# Reshaping a minibinder against a bacterial isomerase

The target was a bacterial isomerase, or one domain of it: MVIIVFAQTYIDVKMNKQELKKKIKDYINFFEALDVKRLLLLGRYYHRDARFKDPFHDVEGAQNIRDVFEKIYNQTSPKIRYVHYGLSEDGVTALLRWDYMFELKSARQVISGATELTFDKDGLIVSQIDYWDPSEVVYEKVPVLRSLVRMVKRKLRS

The starting design was an 87-residue helical minibinder: MSERIKELMRKLSRQLDRLEGAEPVSREGVEEAAEIVEEILEEIEREGGGNEHMVRNIRALLKRLPSMSNEQALAVLALIYVVLNSN

Co-folded model of the target and the binder:
């Protein structure tokens, strides 16, 4: 009985692969473009009772999730870039590999990690777990790309 | 956040500024910043606000600082500052 019920329920709520890909791409596009102004739109992505967990946070509720991100974005200028993602065969779970950069006191810091997202049948996030090791954060003193951009800007002005 | 914690957070911010400006970053300066963080965690615990997950994991991270280079320790302490200031 229990196994049959779970099998039927799983089939009934599973998004197809294209639907899951669309939700992941929408999430990636939103978070790669996220700034303080766009934080108002964060709730569109989360179920009201969604859970967010990382090494320092374990919060429940879309408003509490927004509050966490708001405080972080007001202190730093974070930028996230998603490198790859993988889809679960369950139609509801994705794992996204990212690099995260933020500035504090004019120094840039870089962290690499991954996010597990679980979606409900309506495509809202019900669970987000961010996996990263705080001890591996790295100062970027003079990134090669930043130095090259500076040289190009100087030549264009001249 | 209580007035005492705000004072300690400002003290931590000033210490991190000094370390970022130093060449080289000193182990003594790193240890002083870590002591300030521990004082902040003690004050948070006295308030009893349900921050156990954060406090436990920051303490675990502080225990790893001696095995890090001074530059790595500074990066970790700056991250801890952001985390504390977000709660």
């Amino acid at each position: 009985m229990v196994i049959i019920v779970f099998a039927q329920t799983y089939i009934d709520v599973k998004m197809n692969k294209q639907e899951l890909k669309k939700k992941i791409k929408d999430y990636i596009n939103f978070f790669e473009a996220l700034d303080v102004k766009r934080l108002l739109l964060l709730g569109r992505y989360y179920h009201r009772d969604a859970r967010f967990k990382d090494p320092f946070h374990d919060v429940e509720g879309a408003q509490n999730i927004r509050d966490v991100f708001e405080k972080i974005y007001n202190q730093t200028s974070p930028k996230i870039r998603y490198v790859h993602y993988g889809l679960s065969e369950d139609g509801v779970t994705a794992l996204l590999r990212w690099d995260y950069m933020f500035e504090l006191k004019s120094a840039r810091q870089v962290i690499s990690g991954a996010t597990e997202l679980t979606f409900d049948k309506d495509g809202l996030i019900v669970s987000q777990i961010d996996y990263w090791d705080p001890s591996e954060v790295v100062y970027e003193k003079v990134p090669v790309l930043r130095s090259l951009v500076r040289m190009v800007k100087r030549k264009l002005r001249s | 956040m209580s007035e005492r914690i705000k004072e300690l957070m400002r003290k931590l911010s000033r210490q991190l500024d000094r370390l970022e400006g130093a060449e080289p970053v000193s182990r003594e300066g790193v240890e002083e910043a870590a002591e300030i963080v521990e004082e902040i965690l003690e004050e948070i615990e006295r308030e009893g606000g349900g921050n156990e997950h954060m406090v436990r994991n920051i303490r675990a991270l502080l225990k790893r600082l001696p095995s890090m280079s001074n530059e790595q320790a500074l990066a970790v302490l700056a991250l801890i500052y952001v985390v504390l200031n977000s709660n």

The binder's third and fourth helices lay against two target loops, one carrying Phe56 and the other Pro134 and Ser135. Its first helix reached target Lys105 and Tyr139, and its tail met target Gln75.

All structures and binding outcomes here were computed, and none was measured. Each variant was compared with its parent, the best design up to that point. Residues belong to the binder unless labelled as the target's.

## 1. S13N/D17L/N85A/S86N

Ser13 hydrogen-bonded to target Lys105, and Asp17 formed a salt bridge with it. Asn85 and Ser86 hydrogen-bonded to target Gln75. The variant was predicted to bind about as well as the parent, which stayed.

Those bonds disappeared, but Leu17 still lay against the lysine and Asn86 met target Lys71 and Ile72. The packing may have offset the losses.

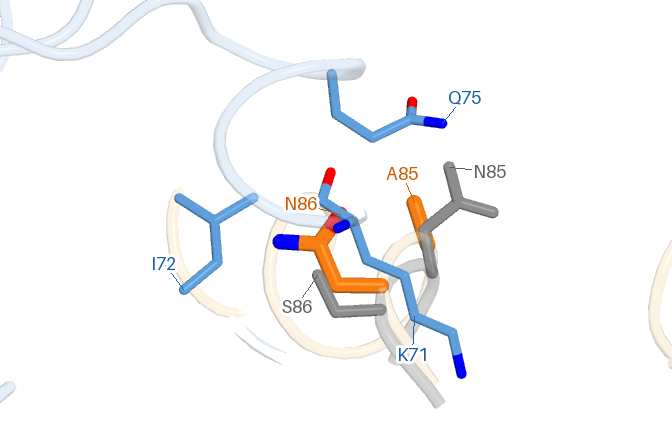
S86N and N85A near target Lys71, Ile72 and Gln75, with old side chains gray, new ones orange and target residues blue. Throughout, dashed lines are the polar contacts of just the one model drawn; the discussion ignores those that don't recur across predictions.

## 2. S13E/E20Q

Ser13 and Glu20 both touched target Lys105, and Glu20 hydrogen-bonded to target Tyr139. These swaps left a stronger predicted binder, and both were carried forward.

Glu13 formed a salt bridge with the lysine, while Gln20 kept the tyrosine bond. The acid may have been better placed at 13, though neither swap was tested alone.

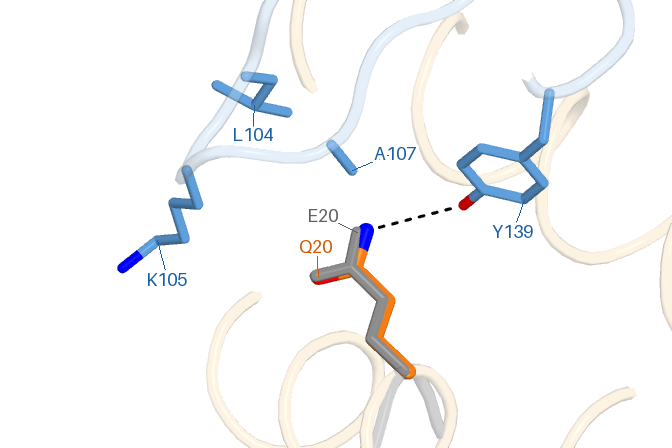
E20Q beside target Lys105 and Tyr139.

## 3. N57V/L61F/V76Q/L79I

Asn57 hydrogen-bonded to the backbone of target Pro55. Leu61, Val76 and Leu79 covered the target's Pro134 loop, with Leu79 also reaching target Phe102. In short, the forecast was far worse.

Val57 could not make the hydrogen bond, His53 lost its own backbone bonds, and Ile79 shifted toward target Phe56. Losing those anchors plausibly outweighed Gln76's new bond to the target backbone.

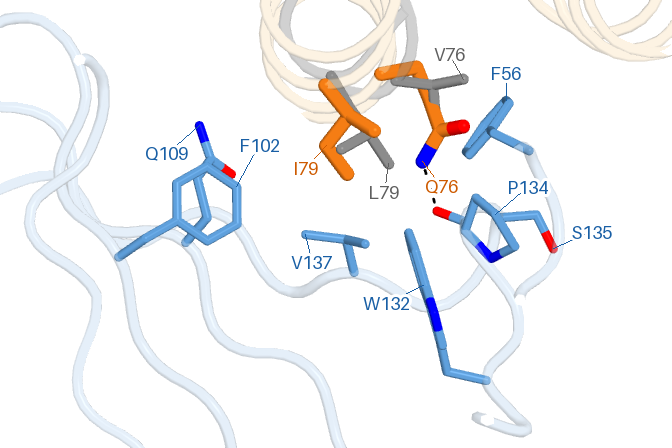
L79I and V76Q among target Phe56, Phe102, Trp132 and Pro134.

## 4. Q72R

Gln72 hydrogen-bonded to the backbone of target Ser135 and Val137. The variant was expected to bind about as well as the parent and was set aside.

Arg72 kept the first bond and rested against target Glu136, apparently an even trade.

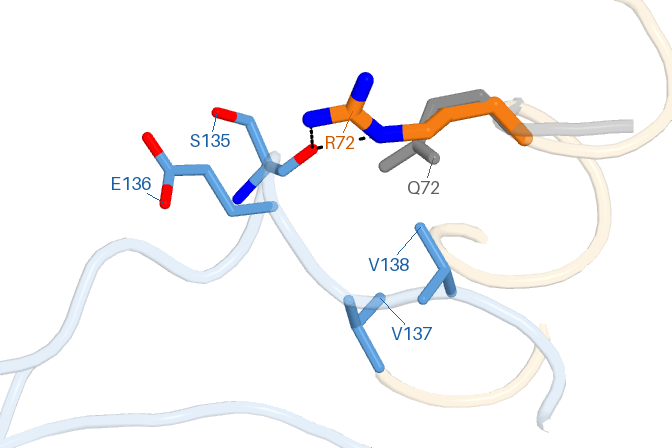
Q72R near target Ser135, Glu136 and Val137.

## 5. A75I

Ala75 sat against target Val137, Val138 and Tyr139, its backbone bonded to target Gln109. Swapping in isoleucine left a weaker predicted binder.

Ile75 still packed there, but the backbone bond vanished and helix 3 lost some contact with target Pro55 and Phe56. The branched side chain probably needed more room than this spot offered.

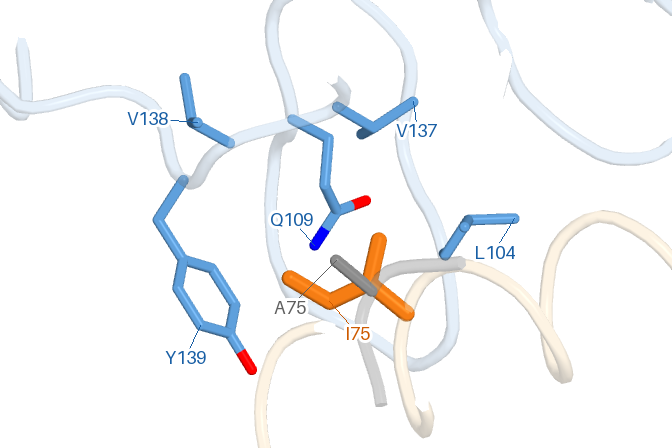
A75I against target Gln109, Val137 and Tyr139.

## 6. V83A

Val83 rested on target Phe56. In a word, the prediction was better, and this variant became the parent.

Ala83 still touched the ring. Despite some losses elsewhere, Ser86 gained a hydrogen bond to target His57, and Asn87 one to the backbone of target Phe56. The smaller side chain may have let the helix end settle closer.

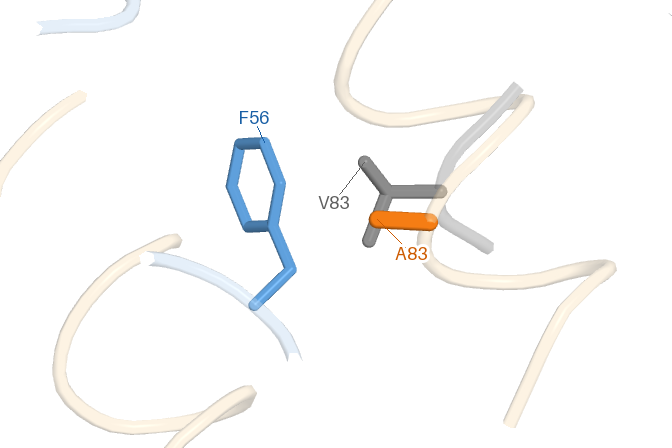
V83A beside target Phe56.

## 7. H53Y/A78W/L79Q/L84I

His53 lay along target residues 54 to 58, and Ala78 only grazed target Leu104 and Gln109. Leu79 packed against target Phe102, Pro134 and Val137, while Leu84 had no lasting contact. The variant was predicted to bind more tightly than the parent, and all four swaps were kept.

Tyr53 extended its reach to target Lys53, and Trp78 covered target Leu104 and Lys105. Gln79 hydrogen-bonded to target Gln109 and the backbone of target Pro134. Ile84 made no steady contact. Broader packing and satisfied polar groups could both have helped, so no single swap earned the credit.

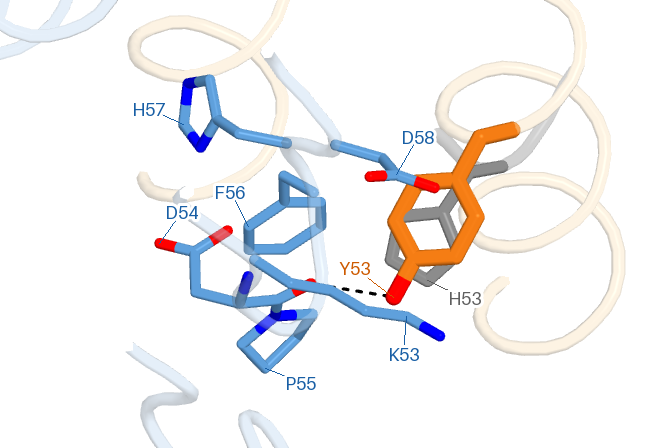
H53Y along target Lys53 through Asp58.

## 8. A22L/E23S/Y53V/Q72N

Ala22's backbone bonded to target Lys141, and Tyr53 spread across target Lys53, Phe56, His57 and Asp58. Glu23 and Gln72 made little or no contact. These swaps weakened predicted binding.

Leu22 kept the backbone bond and Asn72 met target Val137, but Val53 merely brushed target Asp58. Losing the broad aromatic ring seemed the likeliest cause.

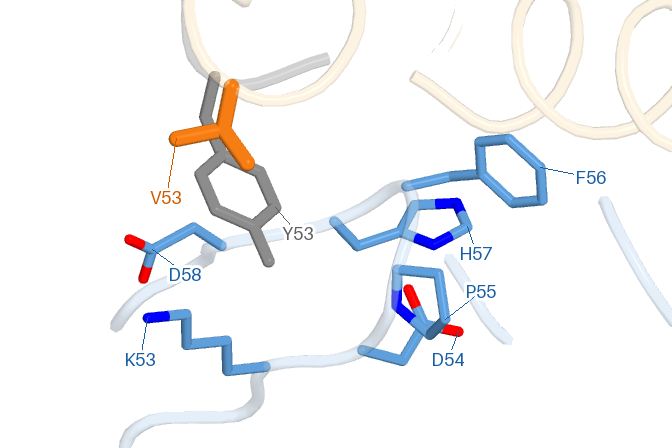
Y53V beside target Lys53, Phe56, His57 and Asp58.

## 9. V25I/Q72V

Val25 skimmed target Lys141, as Gln72 did target Ser135 and Val137. The computed verdict was neutral, so the parent stayed.

Ile25 made no lasting contact, and Val72 leaned on the serine. Both positions appeared peripheral.

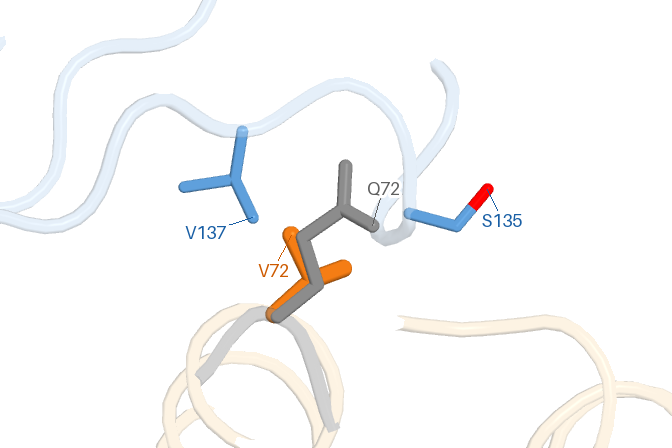
Q72V near target Ser135 and Val137.

## 10. D17E/L61K/Q72R/I80L

Asp17 paired with target Lys105, and Gln72 made only glancing contact. Leu61 and Ile80 packed on target Phe56, with Leu61 also on target Pro134. The variant was expected to bind less tightly than the parent.

Glu17 and Leu80 preserved their contacts, and Arg72 bonded to target backbone. Lys61 formed a salt bridge with target Asp133, but Arg64 lost its own, and Gln79 lost its backbone bond. The lysine may simply have displaced a useful partner while bringing charge into a hydrophobic patch.

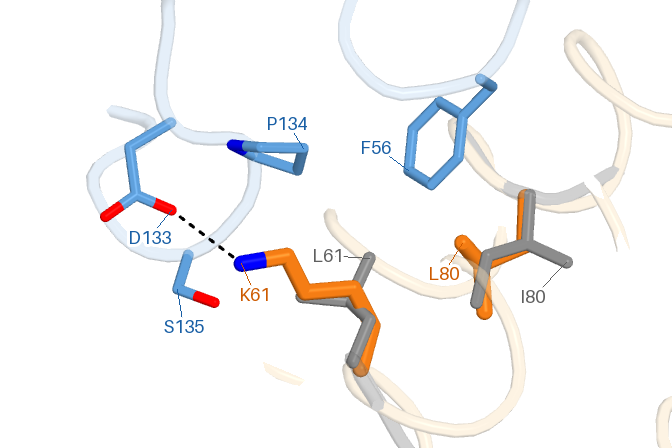
L61K and I80L near target Phe56, Asp133 and Pro134.

## 11. Y53W/E71W/A75L/S86Y

Tyr53 touched target Phe56 and its neighbors, Glu71 grazed target Tyr139, Ala75 nestled against target Val137, and Ser86 bonded to target His57. Swapping in four larger residues left a much weaker predicted binder.

Trp71 packed on the tyrosine, but Trp53 lost the phenylalanine and Tyr86 the histidine. Asp17's salt bridge and Gln79's backbone bond also broke. The added bulk probably disturbed the fit, consistent with A75I.

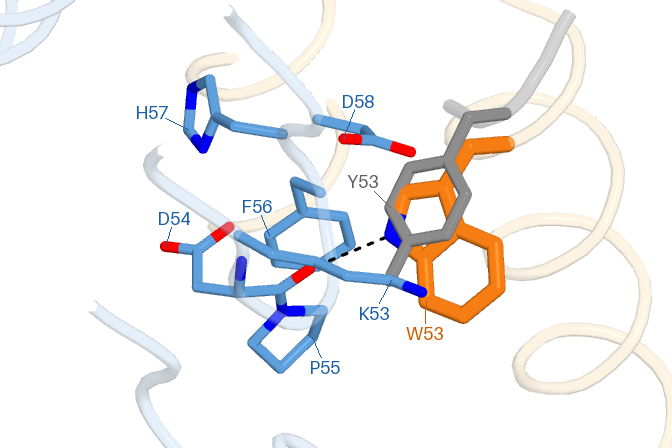
Y53W along target Lys53 through Asp58.

## 12. L61V/V76E

Leu61 bridged target Phe56 and Pro134, while Val76 lay just at the edge of that proline's loop. Put briefly, the prediction was far worse.

The variant could not be placed reliably on the target, so no contacts explained the result. A shortened side chain at 61 and a charge near target Asp133 were both possible causes.

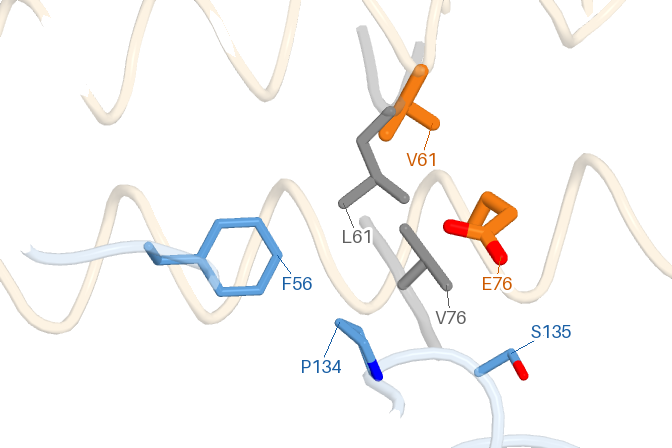
L61V and V76E near target Phe56, Pro134 and Ser135.

## 13. L74I

Leu74 rested on target Tyr139. The variant was predicted to match the parent and was not kept.

Ile74 made the same contact, suggesting that branching mattered little here.

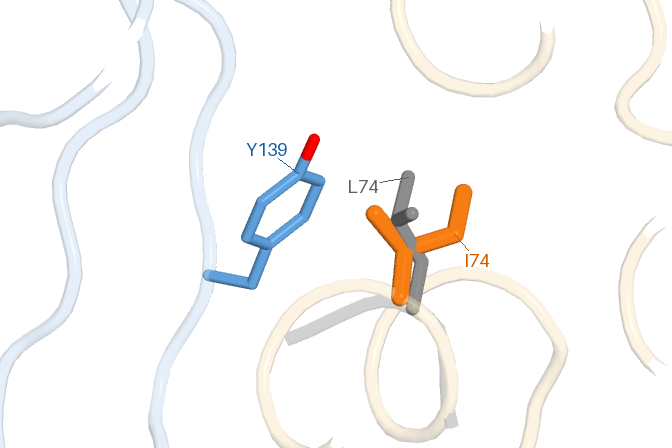
L74I beside target Tyr139.

## 14. S86N

Ser86 hydrogen-bonded to target His57. Swapping in asparagine left a binder modelled as weaker.

Asn86 bonded to target Lys71 and Gln75 instead, and Val82's backbone lost its bond to that glutamine. The same swap had been tolerated in variant 1, with other swaps and before the histidine bond existed, so losing that bond may have been the cost.

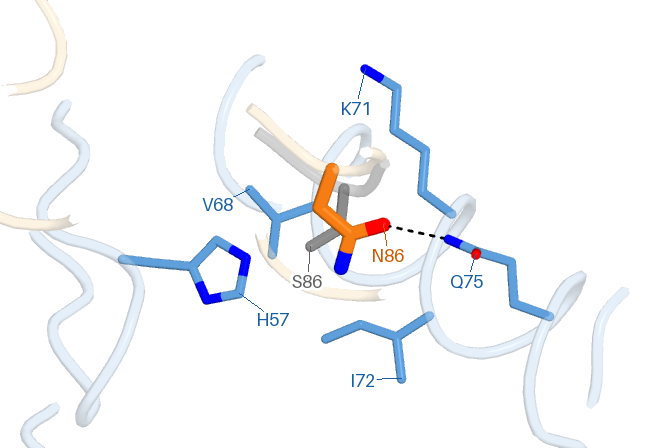
S86N among target His57, Lys71 and Gln75.

## 15. L74F

Leu74 again started against target Tyr139. In a word, the forecast was neutral, and leucine stayed.

Phe74 packed on the same ring without finding new partners, so any of these hydrophobic side chains seemed sufficient.

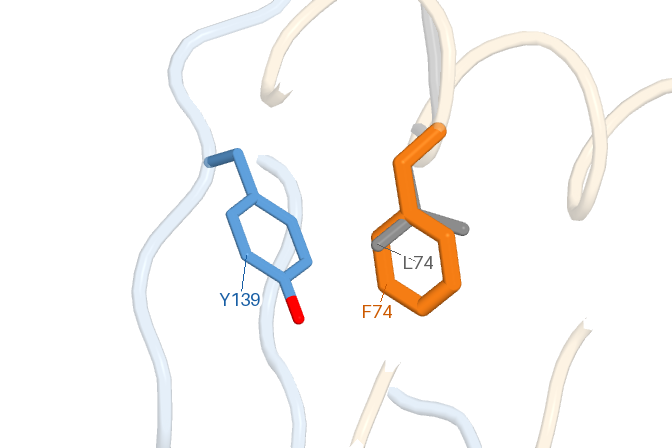
L74F beside target Tyr139.

## 16. M54E/L61I/Q72E/S86T

Met54 and Gln72 hardly reached the target. Leu61 packed on target Phe56 and Pro134, and Ser86 bonded to target His57. The variant was expected to bind far less tightly than the parent.

Ile61 and Thr86 kept those contacts, yet Gln79 lost its backbone bond and Val82 let go of target Gln75. Branching close to the backbone may have nudged the helices, but the contacts singled out no culprit.

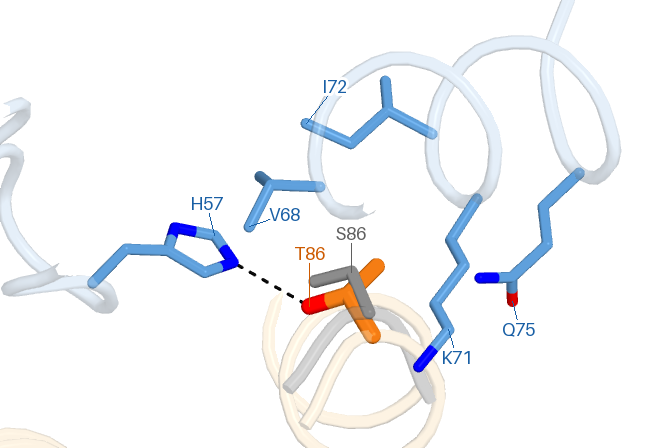
S86T among target His57, Lys71, Ile72 and Gln75.

## 17. W78Q

Trp78 covered target Leu104 and Lys105. Swapping in glutamine left an equally good predicted binder, and the parent stayed.

Gln78 kept the leucine contact and hydrogen-bonded to target Gln109, which may have compensated for the missing ring.

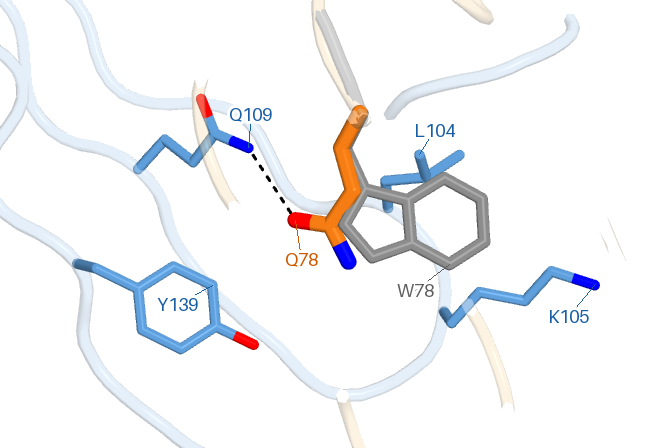
W78Q near target Leu104, Lys105 and Gln109.

## 18. Q20A/Q79W/Y81N/V82T

Gln20 bonded to target Lys105, Tyr139 and Lys141, and Gln79 to target Gln109 and Pro134. Val82 engaged target Gln75, which Tyr81 only brushed. Summed up, the prediction was worse.

Positions 81 and 82 changed little. Trp79 reached target Tyr100, Phe102, Ile111 and Trp132, but the hydrogen bonds at 20 and 79 disappeared, along with Glu13's salt bridge. The new packing apparently failed to repay those losses.

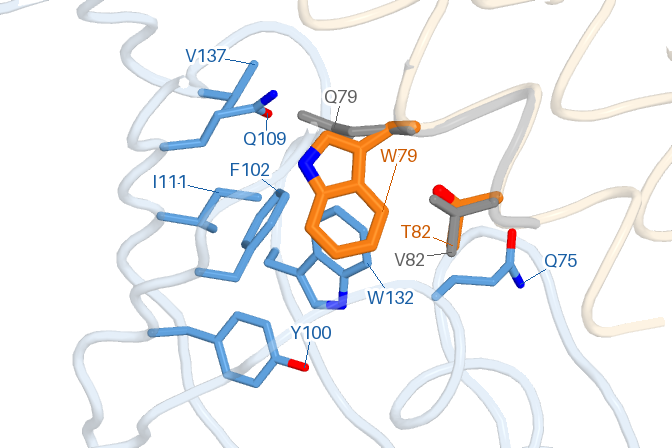
Q79W and V82T with target Gln75, Tyr100, Phe102, Ile111 and Trp132.

## What the target wants

The best design was variant 7, carrying S13E/E20Q/H53Y/A78W/L79Q/V83A/L84I. It had a confidently modelled interface and was predicted to bind far better than the start.

Its sequence was: MSERIKELMRKLERQLDRLQGAEPVSREGVEEAAEIVEEILEEIEREGGGNEYMVRNIRALLKRLPSMSNEQALAVLWQIYVAINSN

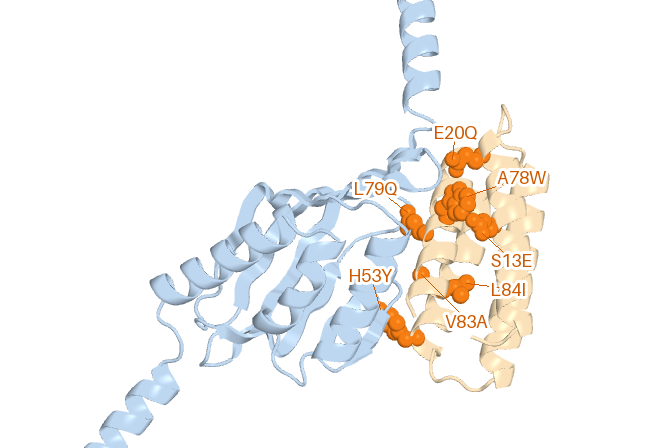
The final complex, with the target pale blue, the binder pale orange and side chains that differ from the start as orange spheres.

The predictions favored hydrophobic packing around target Phe56, supplied by Tyr53, Ile58, Leu61, Ile80 and a small Ala83. Polar anchors surrounded it: Asn57 and Gln79 to target backbone, Arg64 to target Asp133, and Ser86 to target His57. Farther out, acids at 13 and 17 paired with target Lys105, and Gln20 bonded to target Tyr139. Positions 72, 74 and 78 tolerated some variety.

The predictions argued against enlarging Ala75 or Ser86 and against restoring valine at 83. Every variant that replaced Leu61, Val76, Tyr53 or Gln79 also fared worse, although those swaps always came with others. New contacts generally failed to help when they cost the anchors already in place.